Q: A tryptophan sits on a strand at this site, in a hydrophobic patch bordered by basic residues. The target is a bacterial nuclear transport factor 2 family protein: MHKLYPLAIIALLSLVSTASAQSTADVAAIRQTALDYIEGWYEGNAERMERALHPELAKRIVRTNKDGVSQLGQMSAMSLVQGTRRGGGKNTLREQQQKDVTILDVYENAASVKIVAADWIDYLHMAKFNGRWVIINVLWELKPAR

The starting minibinder has 63 residues: MDIEDYLEEADPYKRRFKAMGQPPEDALDFVLEFILYPAYQRGEITLEELIELIERTIEIIYS

This is the structural model for those sequences.
């Protein structure tokens, strides 16, 4: 029961295809940035880590001190890159290098991503910055000690 | 805030990072970047206290 003319159907399919390809490209780029971050860490690859981050990244953790008081801490992109270069992540055995990336939501130029690593959870905020997806915030938490 | 409270952070993180297979430098970086520098930036410790805490934390981490 379709009364659409062939040309109108082709045009609609082309528009849907184009929008779908762009959405797929963003999802792939977001995933690649997340992988550059967590794989860069495990590899000790400072270049991969650096290209995943906005230079003004804030990486934050909330800890509870011995008196039960919450304290906010913060690390910069530069410190994270230098920590990656030291190669601490390379000591995690390959079979233990958990890097579970879940894209929680994507809007037009902002996205939310979760990474489950071997010893911590990362919640990332990414932005499309000059046509490239980069991490601008991390909120993270250490898992219980094994 | 008592600077001894901040020093108590060093040994637990030394042990945690060792258990994760990471070098002592990573434990030191964690304590400096996520604990001591923010405490200084918030005005909870003075510059002189920060310098003392860095020195004593290094002693604990590398002991």
């Amino acid at each position: 029961m379709h009364k659409l003319y062939p040309l109108a159907i082709i045009a609609l399919l082309s528009l849907v295809s184009t929008a779908s390809a762009q959405s797929t490209a963003d999802v792939a780029a977001i995933r690649q940035t997340a992988l550059d971050y967590i794989e860069g860490w495990y590899e000790g690859n400072a270049e991969r880590m650096e290209r995943a981050l906005h230079p003004e990244l804030a990486k934050r953790i909330v800890r509870t001190n011995k008196d039960g008081v919450s304290q906010l801490g913060q690390m910069s992109a530069m410190s994270l890159v230098q920590g990656t270069r030291r190669g601490g992540g390379k000591n995690t055995l390959r079979e233990q290098q958990q890097k579970d990336v879940t894209i929680l939501d994507v809007y037009e130029n902002a996205a939310s991503v979760k990474i489950v690593a071997a010893d911590w959870i990362d919640y990332l905020h990414m932005a499309k910055f000059n046509g490239r997806w980069v991490i601008i915030n991390v909120l993270w938490e250490l898992k219980p000690a094994r | 805030m008592d600077i001894e409270d901040y020093l108590e952070e060093a040994d637990p993180y030394k042990r945690r990072f060792k258990a994760m297979g990471q070098p002592p430098e990573d434990a030191l970086d964690f304590v400096l970047e996520f604990i001591l520098y923010p405490a200084y930036q918030r005005g909870e410790i003075t510059l002189e206290e920060l310098i003392e805490l860095i020195e004593r934390t290094i002693e604990i981490i590398y002991s």

How do they meet?

A: Binder helix 2 lays F30 and F34 against that tryptophan, target W140, while helix 1 reaches target R63, K66 and L142. All structures and binding effects here are computed predictions, with no experimental measurement behind them.

Q: The first mutant is Q22→R/P38→N. Binder loop residue Q22 rests on target W41 and G88, and P38, in helix 2, on target G73. What happens?

A: Predicted binding is stronger, and this mutant becomes the parent. R22 forms a salt bridge with target D119 and a hydrogen bond with target T92, while N38 bonds to the backbone of target Q74. Either could help, as could removing a helical proline.

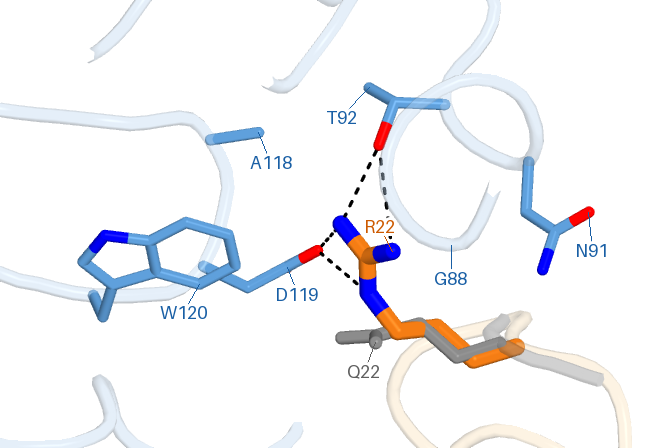
Q22→R near target T92 and D119, with the old binder overlaid on the new pose: old side chain gray, new orange, target residues blue. These views use one predicted model apiece and draw its polar contacts as dashes; the text counts only contacts that most of the models share.

Q: What about F17→L/D29→A? F17, in helix 1, touches target L142, and D29, in helix 2, pairs with target R86.

A: Predicted binding is much weaker, with no reliable pose, so the parent stays. The smaller hydrophobe or the missing charge may be responsible.

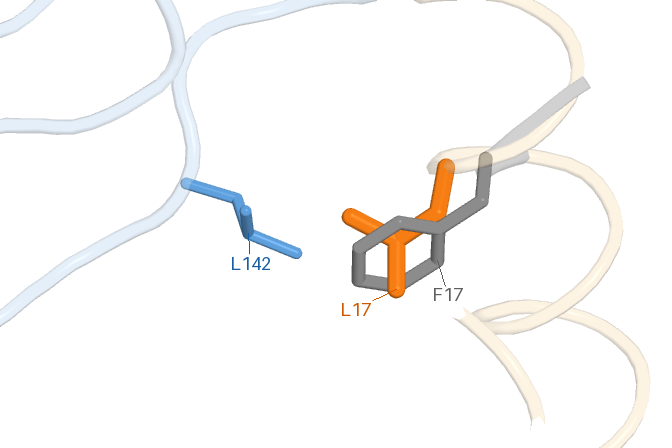
F17→L beside target L142.

Q: And R16→Y/F34→W? R16, in helix 1, meets target L142 and the K143 backbone. F34 lies against target I61, G73, Q74, M75 and W140.

A: This gives stronger predicted binding, and both edits pass into the parent. Y16 keeps the backbone hydrogen bond and adds target A145; W34 keeps its patch and adds target K59. Broader aromatic packing probably helps, though neither edit can be credited alone.

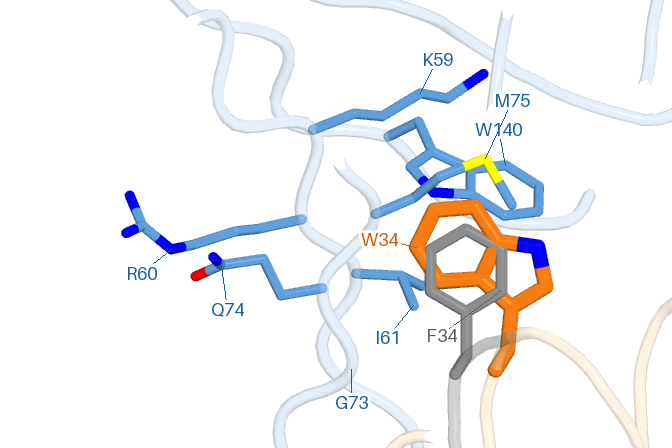
F34→W among target K59, I61, M75 and W140.

Q: In I3→K/P23→G, helix 1 residue I3 has no lasting target contact, and loop residue P23 leans on target N91. How does it fare?

A: Binding is predicted to be weaker. Neither new residue holds a contact, and glycine may loosen a loop that proline stiffens.

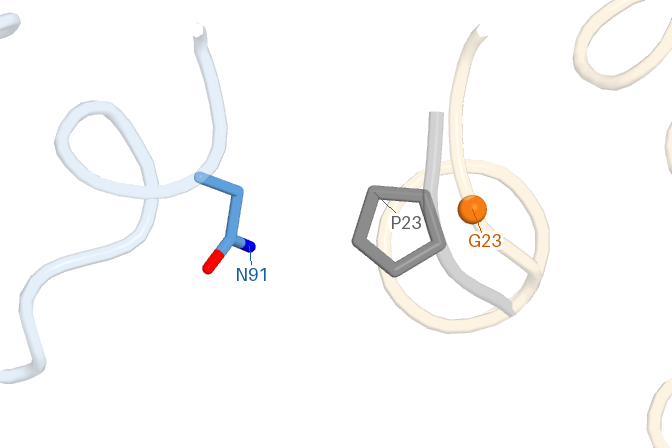
P23→G beside target N91.

Q: What of E25→A/I58→T? E25, in helix 2, grazes target N91, while I58, in helix 3, has no regular target partner.

A: Predicted binding is far weaker, and the pose is uncertain. The contacts don't explain this; a polar residue at 58 might disturb the binder's own fold.

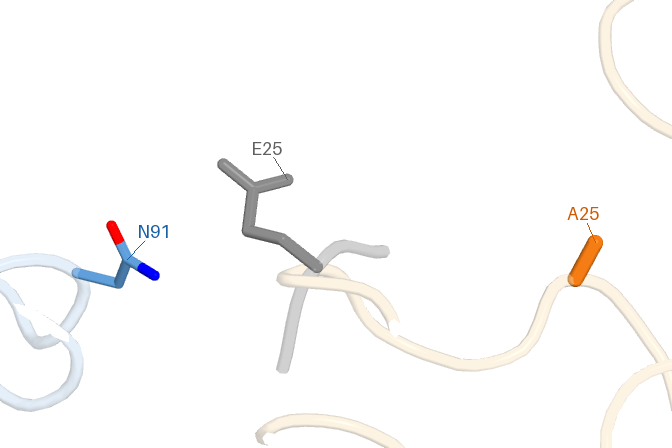
E25→A near target N91, overlaid on the parent's pose.

Q: Take D5→Q/E33→G. D5, in helix 1, forms a salt bridge with target K66. E33, in helix 2, forms one with target R86 and touches target M75.

A: The result is much weaker predicted binding. Neither replacement engages the target, and binder E8 loses target K66 too. Lost charge pairs are a likely cause, and glycine may also destabilize the helix.

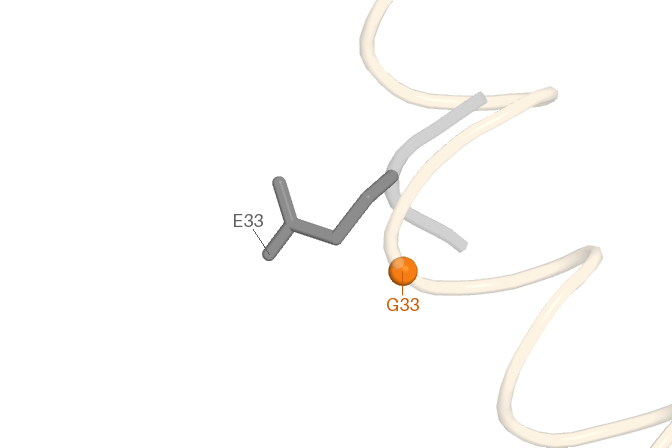
E33→G, with the old binder overlaid on the new pose and no target residue near enough to draw.

Q: How about E9→Q/E25→R? E9, in helix 1, pairs with target R63 and touches target N65; E25 only brushes target N91.

A: Predicted binding becomes far weaker, leaving no dependable pose. Removing acids and adding arginine plausibly suits this basic surface poorly.

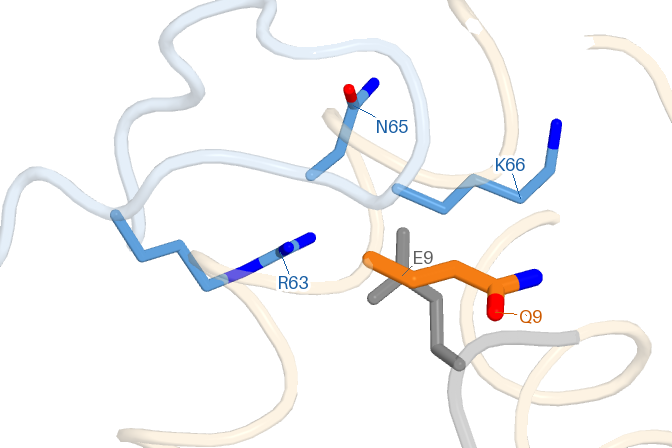
E9→Q near target R63, N65 and K66, overlaid on the parent's pose.

Q: E8→S/E33→R changes E8, a helix 1 salt-bridge partner of target K66, and E33, the partner of target R86. What follows?

A: Much weaker binding is predicted, without a clear pose. Serine cannot make the salt bridge, and R33 may repel target R86.

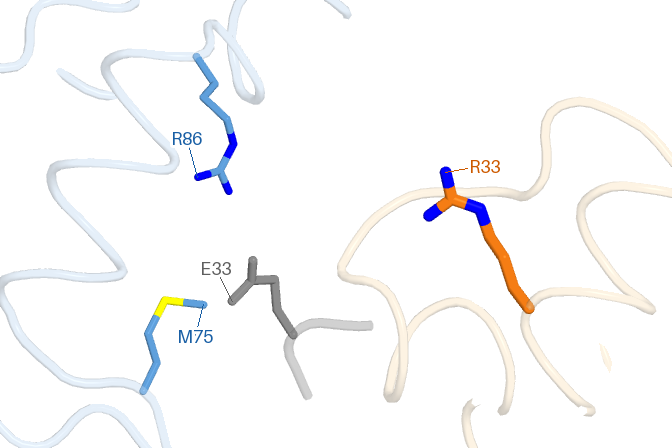
E33→R near target M75 and R86, overlaid on the parent's pose.

Q: And E8→R/Y13→T? E8 pairs with target K66, and Y13, on the same helix, skims target R63 and L142.

A: Predicted binding is far weaker. Neither new residue keeps a target contact, and binder D5 also loses its bridge to target K66. Repulsion from that lysine may shift helix 1, though losing the tyrosine could matter too.

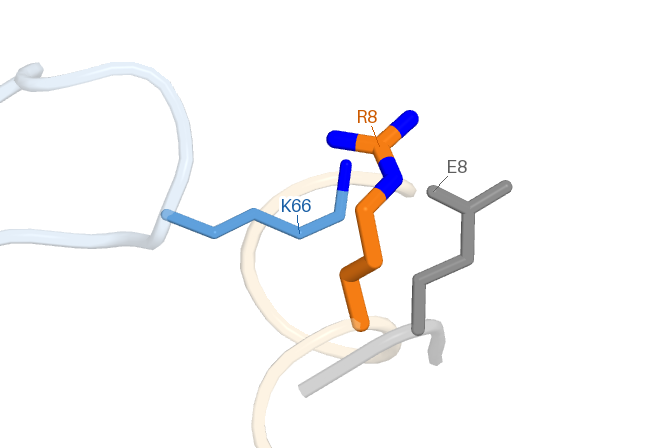
E8→R beside target K66.

Q: R22→H/P23→R alters the loop. In the parent, R22 pairs with target D119, bonds to target Q96 and sits near the like-charged target R146. P23 touches target N91. What is the effect?

A: Predicted binding is weaker. H22 hydrogen-bonds to target D119, and R23 just reaches target N91. Histidine, mostly neutral, may only partly replace the salt bridge, and several helix 1 contacts also disappear.

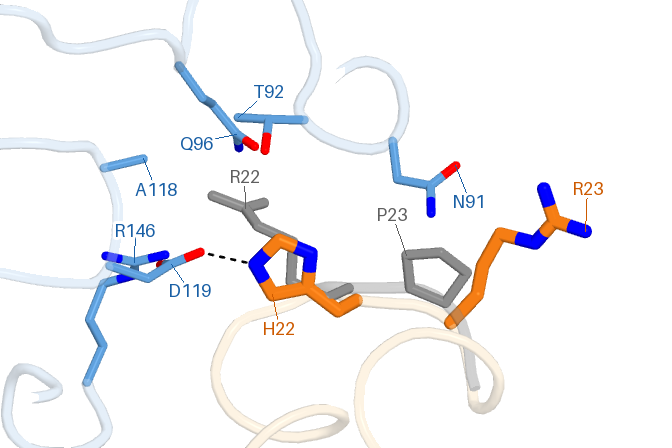
R22→H/P23→R near target N91, Q96, D119 and R146.

Q: What does W34→Y/I35→V do? W34 covers the patch around target I61, M75 and W140, and its neighbour I35 rests on target R63.

A: It makes predicted binding much weaker, and no convincing pose emerges. Both side chains shrink, so they may cover the strands less fully.

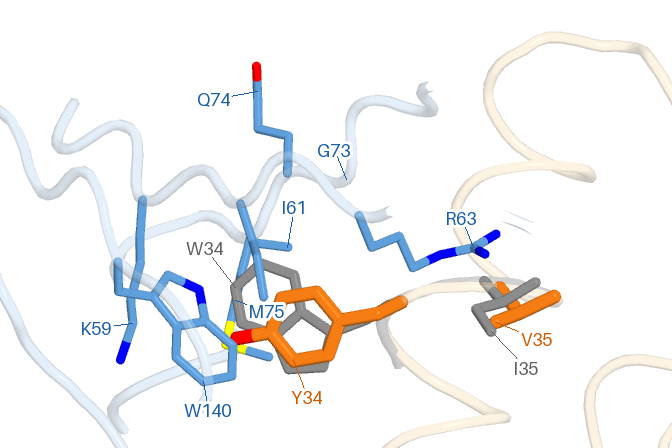
W34→Y/I35→V near target I61, R63, M75 and W140, overlaid on the parent's pose.

Q: Consider E8→K/E33→I, at the acids facing target K66 and R86 respectively.

A: Binding is predicted to be far weaker, with the placement unresolved. K8 may repel target K66. Isoleucine could suit target M75 but offers no charge for target R86.

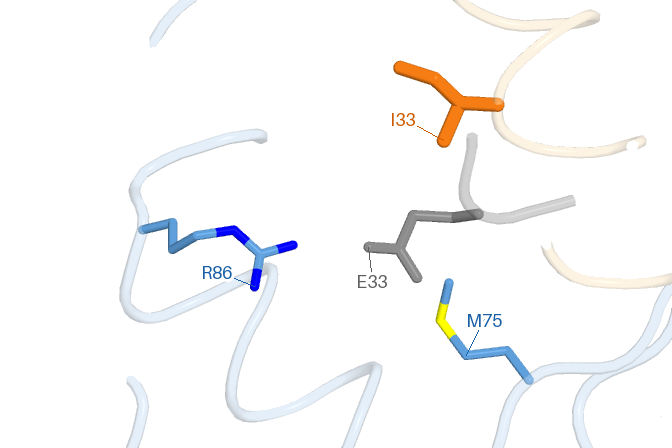
E33→I near target M75 and R86, overlaid on the parent's pose.

Q: And R22→G/E33→R, where the old residues pair with target D119 and R86 respectively?

A: Predicted binding is much weaker, and no pose is trustworthy. Neither replacement can form the original salt bridge, which probably contributes.

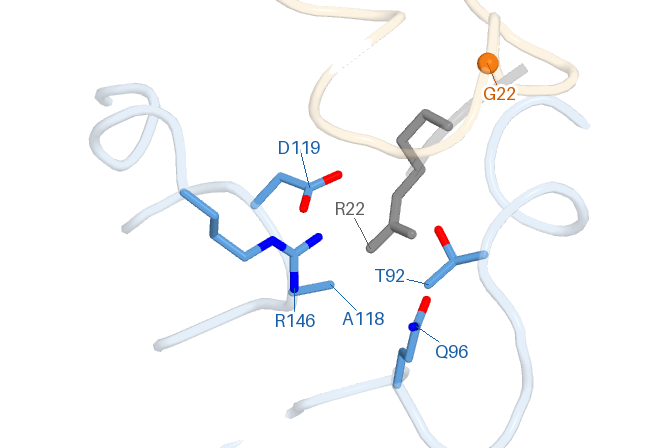
R22→G near target Q96, D119 and R146, overlaid on the parent's pose.

Q: In E33→T/N38→Q, E33 meets target M75 and R86, while N38 touches target G73 and bonds to the target's Q74 backbone. How does that compare?

A: It has far weaker predicted binding than the parent and no settled pose. Threonine is neutral and less suited to helices, while glutamine's extra length may misplace the amide.

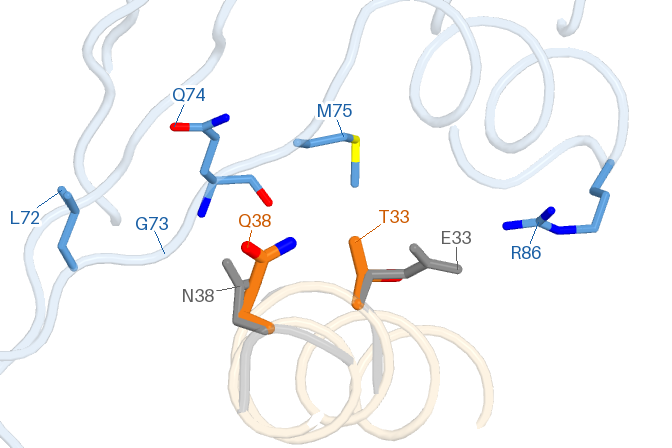
E33→T/N38→Q near target G73, Q74, M75 and R86, overlaid on the parent's pose.

Q: What about E9→Q/A19→V? E9 pairs with target R63, and A19, also in helix 1, lightly touches target R146.

A: Much weaker binding is expected, and the pose is unreliable. Both mutants containing E9→Q fare this way, suggesting that its charge matters, although neither isolates it.

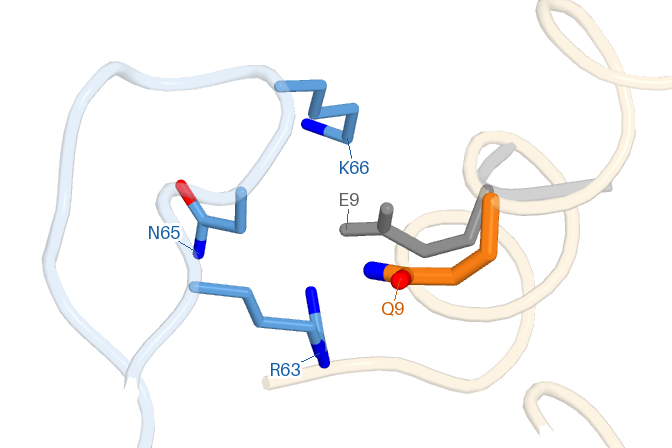
E9→Q beside target R63, N65 and K66, superimposed on the parent's pose.

Q: F30→W/W34→Q changes the aromatics on target W140. F30 also contacts target I61, R63 and L142, and W34 extends to target K59 and M75. What comes of it?

A: Predicted binding is far weaker, with no well-defined pose. Glutamine gives up a broad hydrophobic face, and tryptophan at 30 may be too bulky.

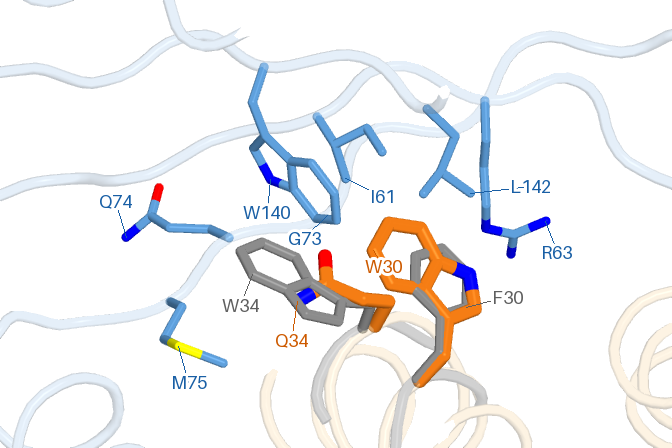
F30→W/W34→Q near target I61, M75, W140 and L142, overlaid on the parent's pose.

Q: And A19→G/N38→S? A19 grazes target R146, and N38 bonds to the backbone of target Q74.

A: Here predicted binding is much weaker, and the placement is uncertain. Serine may be too short for that bond, while glycine may soften helix 1.

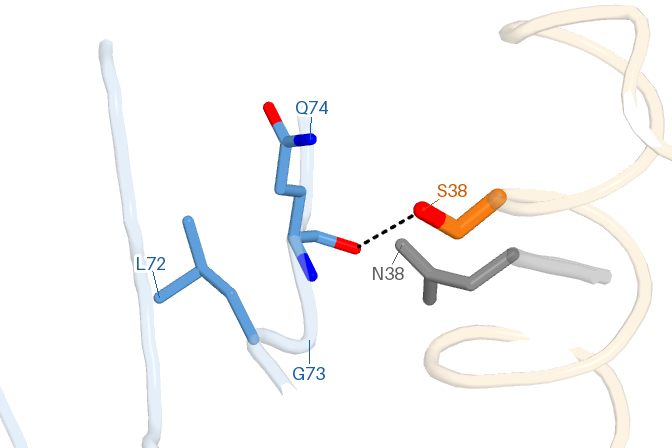
N38→S near target L72, G73 and Q74.

Q: How does D26→E/E33→Q fare? D26, in helix 2, hydrogen-bonds to target N91, and E33 meets target M75 and R86.

A: Far weaker binding is predicted. Q33 still touches target M75 but loses the salt bridge, and E26 gives up its hydrogen bond and sits near the like-charged target D119. Some helix 1 contacts go too. A need for negative charge at 33 fits every replacement there, though each comes with another edit.

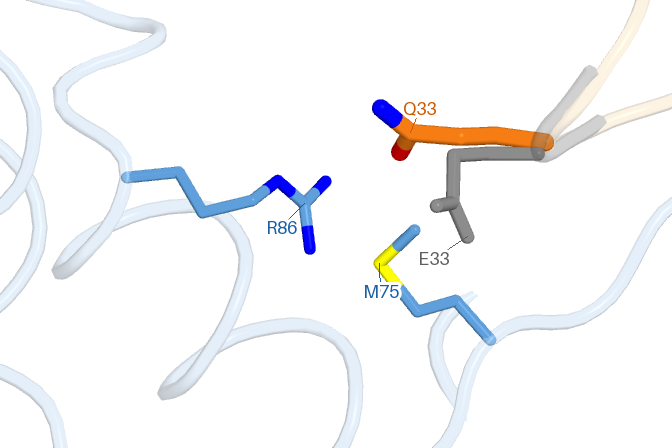
E33→Q near target M75 and R86.

Q: What of P23→Y/E25→T? P23 rests on target N91, which E25 only brushes.

A: Predicted binding is much weaker, without a credible pose. These modest contacts hardly explain so large a change; proline's role in shaping the loop might.

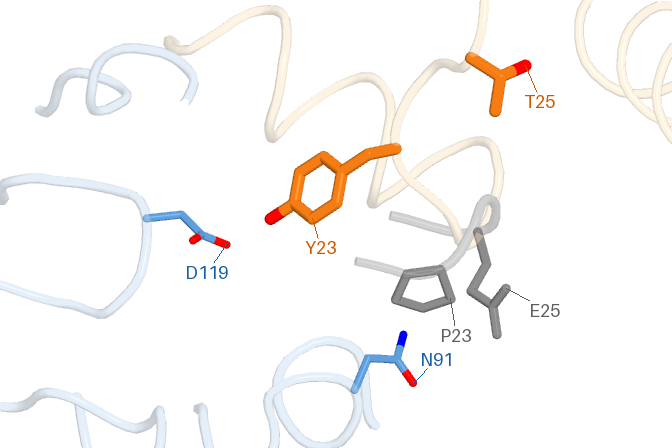
P23→Y/E25→T near target N91 and D119, overlaid on the parent's pose.

Q: Which design is best overall?

A: The parent carrying R16→Y/Q22→R/F34→W/P38→N, whose predicted binding is far stronger than the start's and whose interface is confidently modelled: MDIEDYLEEADPYKRYFKAMGRPPEDALDFVLEWILYNAYQRGEITLEELIELIERTIEIIYS

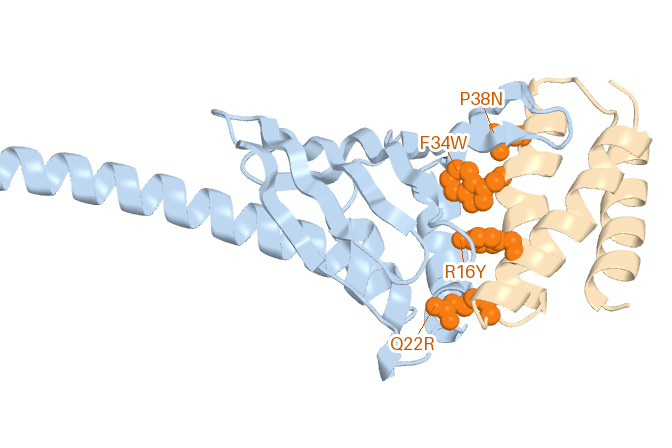
The final complex, target pale blue and binder pale orange, with side chains that differ from the start as orange spheres.

Q: So what does this target want from a binder?

A: The predictions favor a hydrophobic centre, with binder F30 and W34 over target I61 and W140, I35 against target R63, and Y16 on target L142 and A145. Around it they favor complementary charges: binder D5 and E8 for target K66, E9 for target R63, E33 for target R86, and R22 for target D119. Binder N38 supplies a short amide for the target's Q74 backbone, while binder P23 and D26 meet target N91.

Because the edits come in pairs, each position's share remains an inference. Still, the predictions argue against neutralizing or reversing those acids, shrinking the hydrophobic side chains at 34 and 35, lengthening or shortening N38, replacing the loop proline at 23, or putting glycine into the helices.